Interviewer: The target is a K-box domain-containing protein from cotton, Gossypium, or possibly one domain of it. Its sequence is: MENTNYEEELKNDRRLVCSLIYEINCRKEQLSQMEREYNEMTSTLRGLINGLIAKINSKDSNLWGWELQYNVTVRQLKGKNAALRLAFAEGTLDYMCM

The starting binder is an antibody Fv with these heavy and light variable domains: VH: QVQLQESGPGLVKPSETLSLTCTVSGFSIEDYLLHWVRQAPGKGLEWLGVILYEGKTKYNTPFTSRLTISVDTSKNQFSLKLSSVTAADTAVYYCARQELLAFDHWGQGTLVTVSS VL: EIVLTQSPDFQSVTPKEKVTITCRASQSVSGLLHWYQQKPDQSPKLLIKHATYLASGIPSRFSGSGSGTDFTLTINSLEAEDAATYYCQQDFSFPLTFGQGTKLEIK

This is the structural model for those sequences.
Amino acid sequence: MENTNYEEELKNDRRLVCSLIYEINCRKEQLSQMEREYNEMTSTLRGLINGLIAKINSKDSNLWGWELQYNVTVRQLKGKNAALRLAFAEGTLDYMCM
Amino acid sequence: QVQLQESGPGLVKPSETLSLTCTVSGFSIEDYLLHWVRQAPGKGLEWLGVILYEGKTKYNTPFTSRLTISVDTSKNQFSLKLSSVTAADTAVYYCARQELLAFDHWGQGTLVTVSS
Amino acid sequence: EIVLTQSPDFQSVTPKEKVTITCRASQSVSGLLHWYQQKPDQSPKLLIKHATYLASGIPSRFSGSGSGTDFTLTINSLEAEDAATYYCQQDFSFPLTFGQGTKLEIK
Repeated sequence: MENTNYEEELKNDRRLVCSLIYEINCRKEQLSQMEREYNEMTSTLRGLINGLIAKINSKDSNLWGWELQYNVTVRQLKGKNAALRLAFAEGTLDYMCM
Repeated sequence: QVQLQESGPGLVKPSETLSLTCTVSGFSIEDYLLHWVRQAPGKGLEWLGVILYEGKTKYNTPFTSRLTISVDTSKNQFSLKLSSVTAADTAVYYCARQELLAFDHWGQGTLVTVSS
Repeated sequence: EIVLTQSPDFQSVTPKEKVTITCRASQSVSGLLHWYQQKPDQSPKLLIKHATYLASGIPSRFSGSGSGTDFTLTINSLEAEDAATYYCQQDFSFPLTFGQGTKLEIK
């Protein structure tokens, strides 16, 4: 009798622990994904800033081509930033555990 | 999910016009700069040009008189026309999209041979 | 036009060794230098963007460094699947240009 009750409690505890470990791992993966996306945005922004500074320092008044890349890339950055802010505000509602 | 696919004739006669189409899916063509790049057999990669969905283009200098890149946003397609081709234009032609200043997705490429 | 010169043109390498490929620009490209891997009969695949940042899904054995004119791609324990041709590319200035490529083979 006592051994049977103890075994059932231990089985329930193992299920709970497994469920919590699974959920923790899902949260870790979601956080890692967000960090990678922010790092990519930072890298892109650094590239734009350094490129613009170099063009200004060379006193090149013709920014043709760079202006094209700049405008498209800034729009992409704004879109990614908005998506990340929404995902953070909603917690992980749209992020499924991978 | 993001996909680019080149299509067009694999054989073109000298002095004629090479015409290719890239069909895209999984993204809005309006949000990206779209490029053509080619690779002659056994050689390196050569950038040809870029288009924005509004029709604004830039071409590599040797091609400015022969190259036309165009876009059809309603079909999610952009196209390349290279006039007056010679054997030197034999290459694998790739379309690619530029995301955050890098070519993150490429088509599988299509070989175009210029031969009589 | 900015010329990118890679070194070496070709290298035969033993698995698990460290491989270093360089790319030198004829004028500064700041940090706008990208690396691509191309296996036979395949499209190029983005490895590293902006000199140092691994693209999504790329193994951590790949790394990049440099800025300005001198750039390096490093593979810190070559795997058999890393046999390919590697290209650097700049988009600091039009026309966009690629290096001539570095072919890696497995011994």

Where does it sit?

Designer: On a helical surface running roughly from target E40 to K80. Numbering is sequential along each chain. Antibody residues are marked heavy or light, and all others are the target's. Every structure and outcome here is a prediction, with no experiment behind it.

Interviewer: Each mutant is compared with the incumbent, the best design so far. Can heavy L100→F + heavy L101→D + light F92→I be regarded as beneficial?

Designer: No, it is predicted to be detrimental. In the starting design, heavy L100 rests against target E40, T44, L77 and K80, heavy L101 against T44, L48, Q69 and T73, and light F92 against G51 and A54. The mutant cannot be placed reliably, so its contacts are unknown. Burying a charged aspartate where a leucine sits is a plausible cost, but no swap can be singled out.

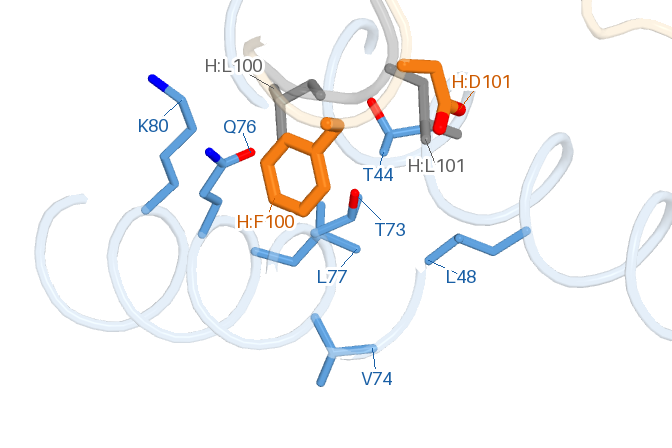
Heavy L100→F + heavy L101→D laid onto the incumbent's pose near target T44, L48, L77 and K80, with old side chains gray, new ones orange and target residues blue. In every panel, a dashed line is a polar contact in that particular model; only those that persist from model to model count as bonds in the text.

Interviewer: Is light F92→Y alone predicted to give the better binder?

Designer: No, a worse one. The phenylalanine lies over target G51 and A54, whose small size lets a ring come close to the helix. Tyrosine adds only a hydroxyl, yet the pose becomes uncertain. That hydroxyl may lack room or a hydrogen-bonding partner.

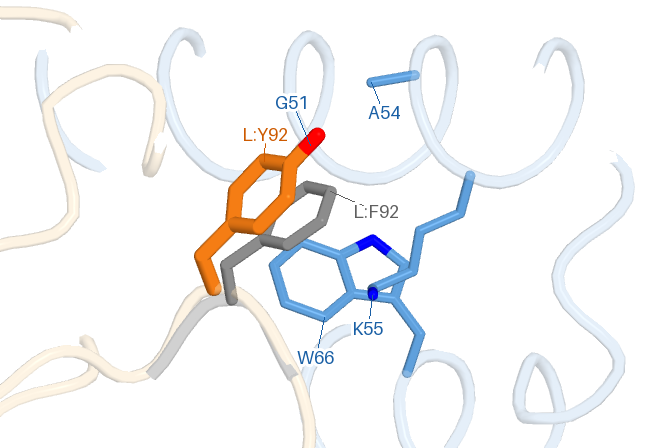
Light F92→Y beside target G51, A54, K55 and W66.

Interviewer: Does heavy Y32→R + light F94→N help or hurt?

Designer: It hurts predicted binding. Heavy Y32 only grazes target V72 and Q76, while light F94 covers G65 and Q69. The mutant has no dependable pose. Glycine leaves an open patch on a helix, and a small polar asparagine probably fills it less well than a ring, though the new arginine could also be responsible.

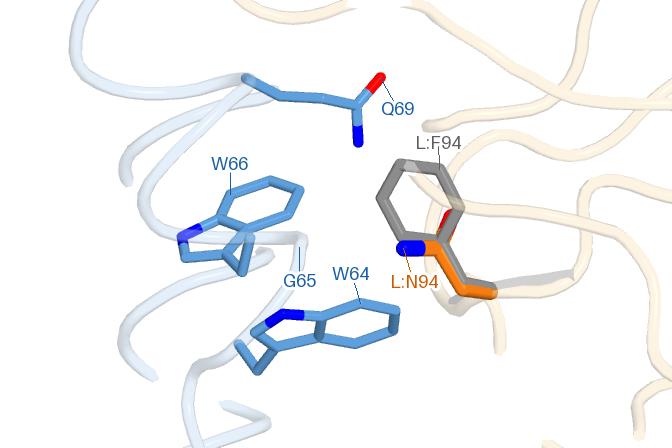
Light F94→N laid onto the incumbent's pose near target W64, G65, W66 and Q69.

Interviewer: Would you expect heavy T57→S + heavy Q98→S + light D91→G to destabilise the complex?

Designer: Yes, it is predicted to be less stable. Heavy Q98 hydrogen-bonds to target Q69 and has a backbone hydrogen bond with Q76. Light D91 has one with Q69, and heavy T57 just brushes W64. The new contacts are unresolved, but serine at heavy 98 may fall short of Q69, and glycine may loosen the light-chain loop.

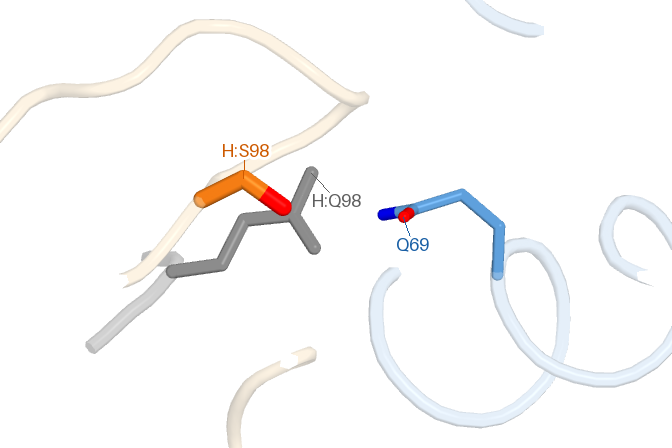
Heavy Q98→S beside target Q69.

Interviewer: Is heavy L33→I beneficial for engaging the target?

Designer: No, it is computed to be detrimental. This leucine nestles among target L68, Q69 and V72, and with isoleucine no trustworthy pose emerges. The two are equal in size and similarly hydrophobic, but isoleucine branches next to the backbone, which suggests that shape matters on this patch.

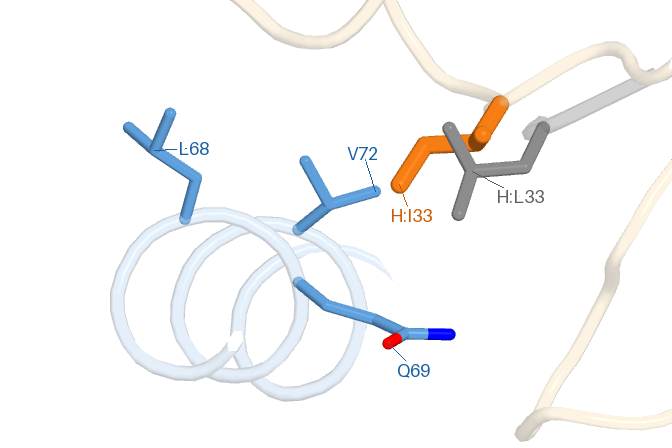
Heavy L33→I among target L68, Q69 and V72.

Interviewer: Is the light S93→D mutant predicted to be the better binder?

Designer: No, it is predicted to be comparable, so the starting design remains the incumbent. The serine hardly reaches target K55, whereas aspartate forms a salt bridge with it. Pairing charges costs them some favorable contact with water, which may cancel the gain.

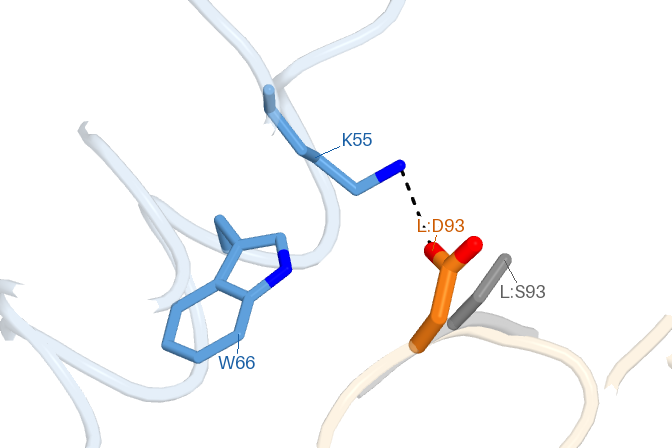
Light S93→D near target K55 and W66.

Interviewer: Does light Y53→F help or hurt?

Designer: It helps in the prediction, and this mutant becomes the incumbent. The tyrosine leans on target S43, while phenylalanine lies against N39 and E40 as well. Elsewhere, light F92 gains a backbone hydrogen bond with K55. Shedding the hydroxyl perhaps lets the ring settle more broadly along the helix.

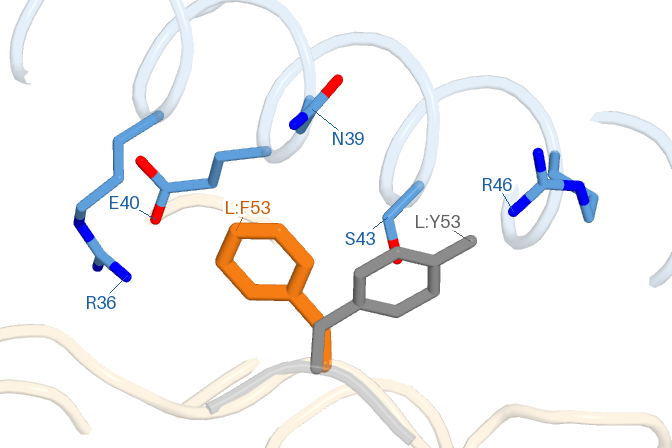
Light Y53→F beside target N39, E40 and S43.

Interviewer: Would heavy L33→V + heavy L100→I + light S93→M destabilise that complex?

Designer: Yes, the predicted loss is large, and no reliable pose remains. Both leucines, one on the target's L68 and V72 patch and one between T44 and L77, give way to side chains that branch at the first carbon and may fit poorly. Methionine also removes the hydroxyl of light S93, a residue that hydrogen-bonds to K55 in this incumbent. Their shares of the loss cannot be separated.

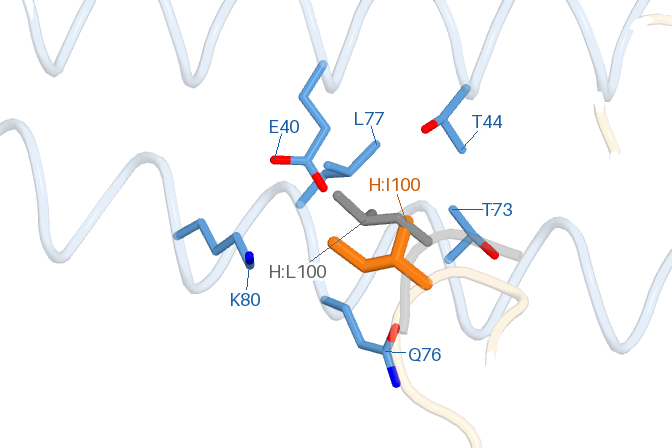
Heavy L100→I among target E40, T44, Q76, L77 and K80.

Interviewer: Can heavy K58→Y + light G31→N be regarded as beneficial?

Designer: Yes, the pair is predicted to be beneficial, and both swaps carry forward. In the incumbent, heavy K58 only skims target N62 and W64, whereas tyrosine rests on W64 and G65. Light G31 has no steady contact, but asparagine hydrogen-bonds to the backbone of S43 and G47. A ring suits tryptophan and an amide suits exposed backbone, so either swap could contribute.

The neighbors shift too. Heavy T57 gains a backbone hydrogen bond with W64, and light S30 touches and hydrogen-bonds to N50. Packing is lost between heavy Y32 and Q76, light L32 and W66, and light F53 and S43.

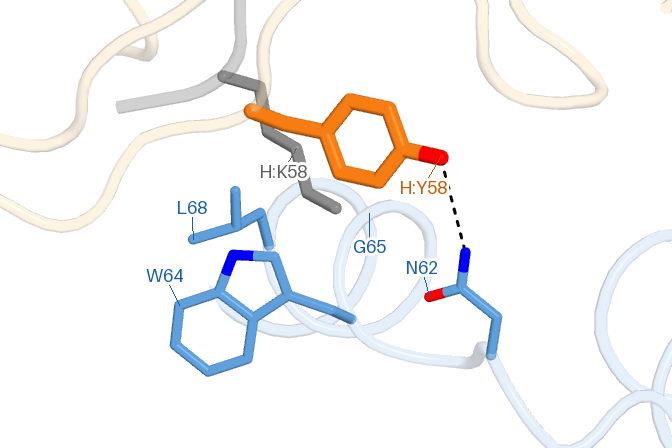
Heavy K58→Y beside target N62, W64, G65 and L68.

Interviewer: Is heavy E99→D + heavy L100→V + light F94→I predicted to bind better?

Designer: No, it is predicted to be far worse, with no credible placement. Aspartate retains the negative charge that heavy E99 holds close to target E40. Valine shortens heavy L100, and isoleucine takes away the ring over G65 and Q69. My inference is that packing suffers while the repulsion goes unrelieved.

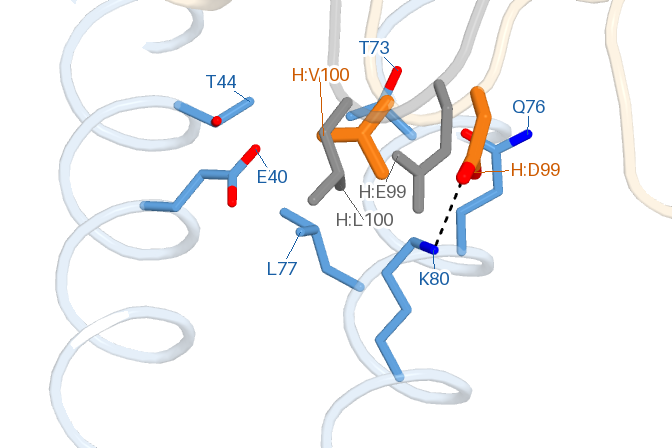
Heavy L100→V + heavy E99→D near target E40, T44, L77 and K80.

Interviewer: Does heavy L100→E + heavy L101→I help or hurt?

Designer: It hurts modelled binding badly. These leucines span two helical stretches of the target, touching T44 and L48 on one and T73 and L77 on the other. The mutant's pose is uncertain, but glutamate would bring a charge into that packing, close to the like charge of E40. Isoleucine's different branching may add to the trouble.

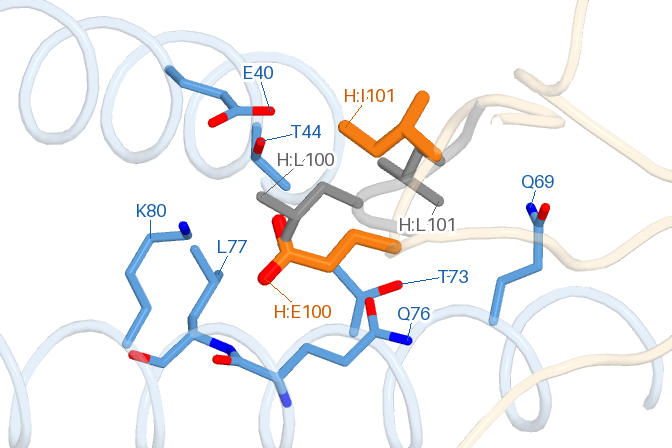
Heavy L100→E + heavy L101→I laid onto the incumbent's pose near target E40, T44, T73 and L77.

Interviewer: Would you expect heavy L33→Y to destabilise the complex?

Designer: Yes, it is expected to be much less stable. The leucine's fit against target L68, Q69 and V72 gives way to no clear pose. Tyrosine is probably too bulky. Since isoleucine also loses on its own, the patch seems sensitive to both size and shape.

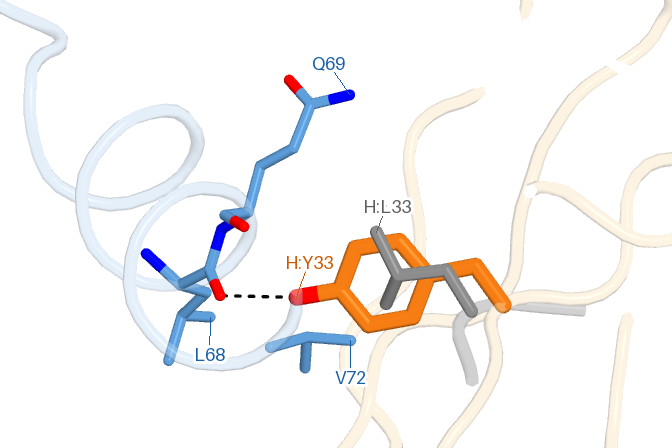
Heavy L33→Y among target L68, Q69 and V72.

Interviewer: Is light N31→Y + light F94→S + light L96→Q beneficial?

Designer: No, it is predicted to be strongly detrimental. Light Y31 touches and hydrogen-bonds to target R46, but gives up the asparagine's bonds to the S43 and G47 backbone. Light S94 merely grazes N62 and G65, where the ring covers G65 and Q69. Light 96 hardly meets Q69 either way. Heavy Y58 also loses its packing against G65, as do light S30 and light F92 against N50. The R46 contact apparently cannot repay those losses.

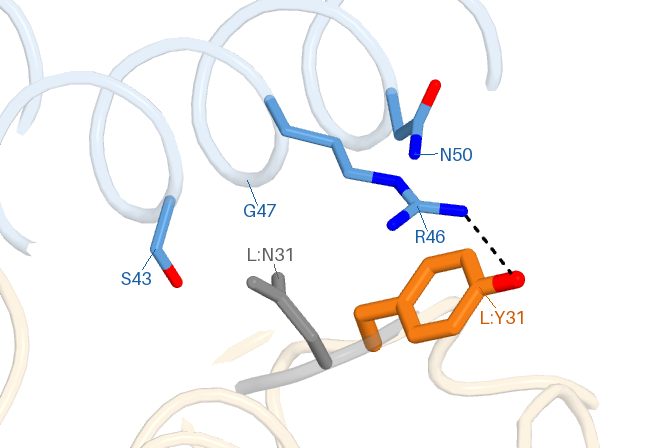
Light N31→Y beside target S43, R46, G47 and N50.

Interviewer: Is heavy L52→N + heavy E99→T + light D91→S predicted to be the better binder?

Designer: Yes, it is predicted better and becomes the incumbent. Threonine removes the negative charge near target E40 and only brushes Q76. Heavy N52 keeps the leucine's contact with L68 but not V72, and light S91 preserves the backbone hydrogen bond with Q69. Light N31 trades its G47 bond for another to S43, and light F53 regains S43, while heavy K56 loses packing against L68 and heavy L101 against T73. Relief of charge repulsion is a reasonable explanation, though no mutant isolates it.

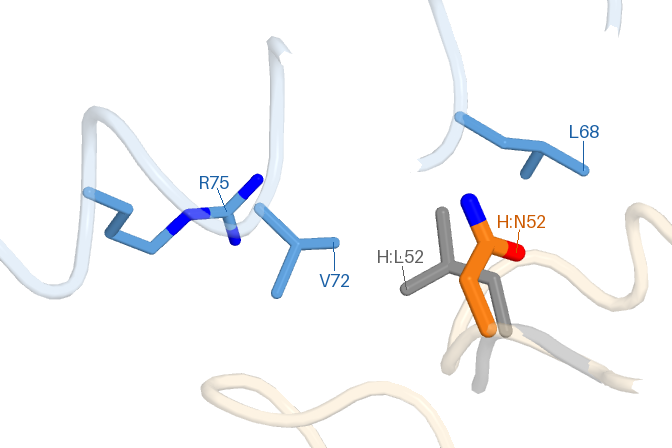
Heavy L52→N near target L68, V72 and R75.

Interviewer: Does heavy Y32→N + heavy Y53→L help or hurt?

Designer: It hurts in the prediction, so the incumbent stays. Here heavy Y32 lies against target Q76 and heavy Y53 against R75, and their smaller replacements scarcely reach either. Heavy L100 picks up packing with Q76, heavy L101 exchanges T44 for T73, and light N31 loses a bond to S43. The rings probably give those long target side chains a broader surface to rest on.

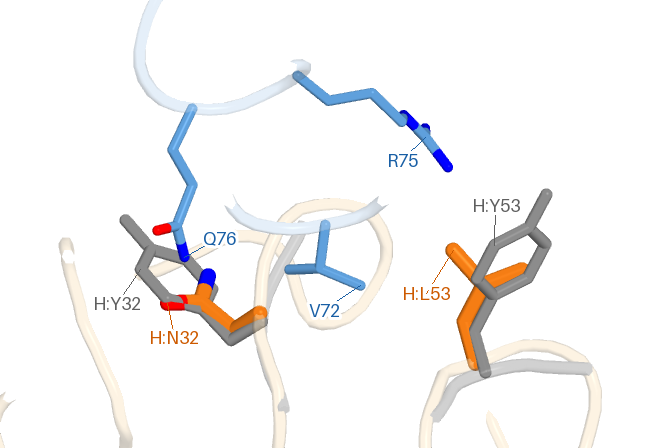
Heavy Y32→N + heavy Y53→L beside target V72, R75 and Q76.

Interviewer: Which design ranks highest overall?

Designer: The one carrying heavy L52→N + heavy K58→Y + heavy E99→T + light G31→N + light Y53→F + light D91→S. It is predicted to be far better than the start, with a confidently modelled interface. Its sequence is: VH: QVQLQESGPGLVKPSETLSLTCTVSGFSIEDYLLHWVRQAPGKGLEWLGVINYEGKTYYNTPFTSRLTISVDTSKNQFSLKLSSVTAADTAVYYCARQTLLAFDHWGQGTLVTVSS VL: EIVLTQSPDFQSVTPKEKVTITCRASQSVSNLLHWYQQKPDQSPKLLIKHATFLASGIPSRFSGSGSGTDFTLTINSLEAEDAATYYCQQSFSFPLTFGQGTKLEIK

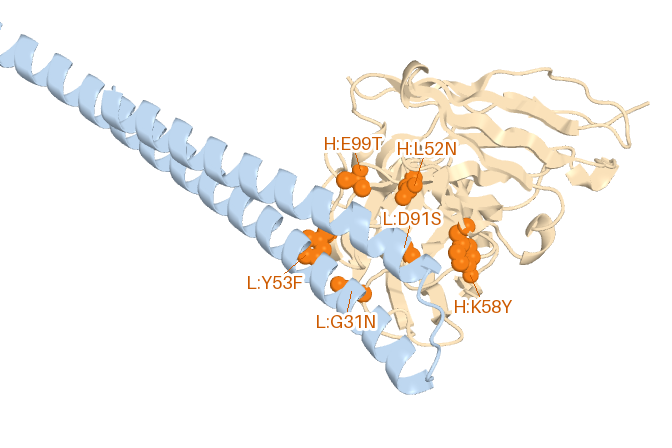
The whole final complex, with the target pale blue, the binder pale orange and side chains that differ from the start as orange spheres.

Interviewer: What does this target want from a binder?

Designer: The predictions favor a core of leucines: heavy 33 on target L68, Q69 and V72, and heavy 100 and 101 across T44, L48 and L77. Heavy Q98 and light S91 add hydrogen bonds to Q69. Around that core they favor rings, with light F92 and light F94 over G51 and G65, light F53 along N39, E40 and S43, and tyrosines at heavy 32, 53 and 58 against Q76, R75 and W64. The top design also has light N31 bonding to S43, light K49 pairing with E40, and a neutral residue at heavy 99.

Many of those preferences rest on combined swaps, as does the case against shrinking, rebranching or charging heavy 100 and 101. The clearest predicted things to avoid come from single swaps: isoleucine or tyrosine at heavy 33, and a hydroxyl on the ring at light 53 or light 92.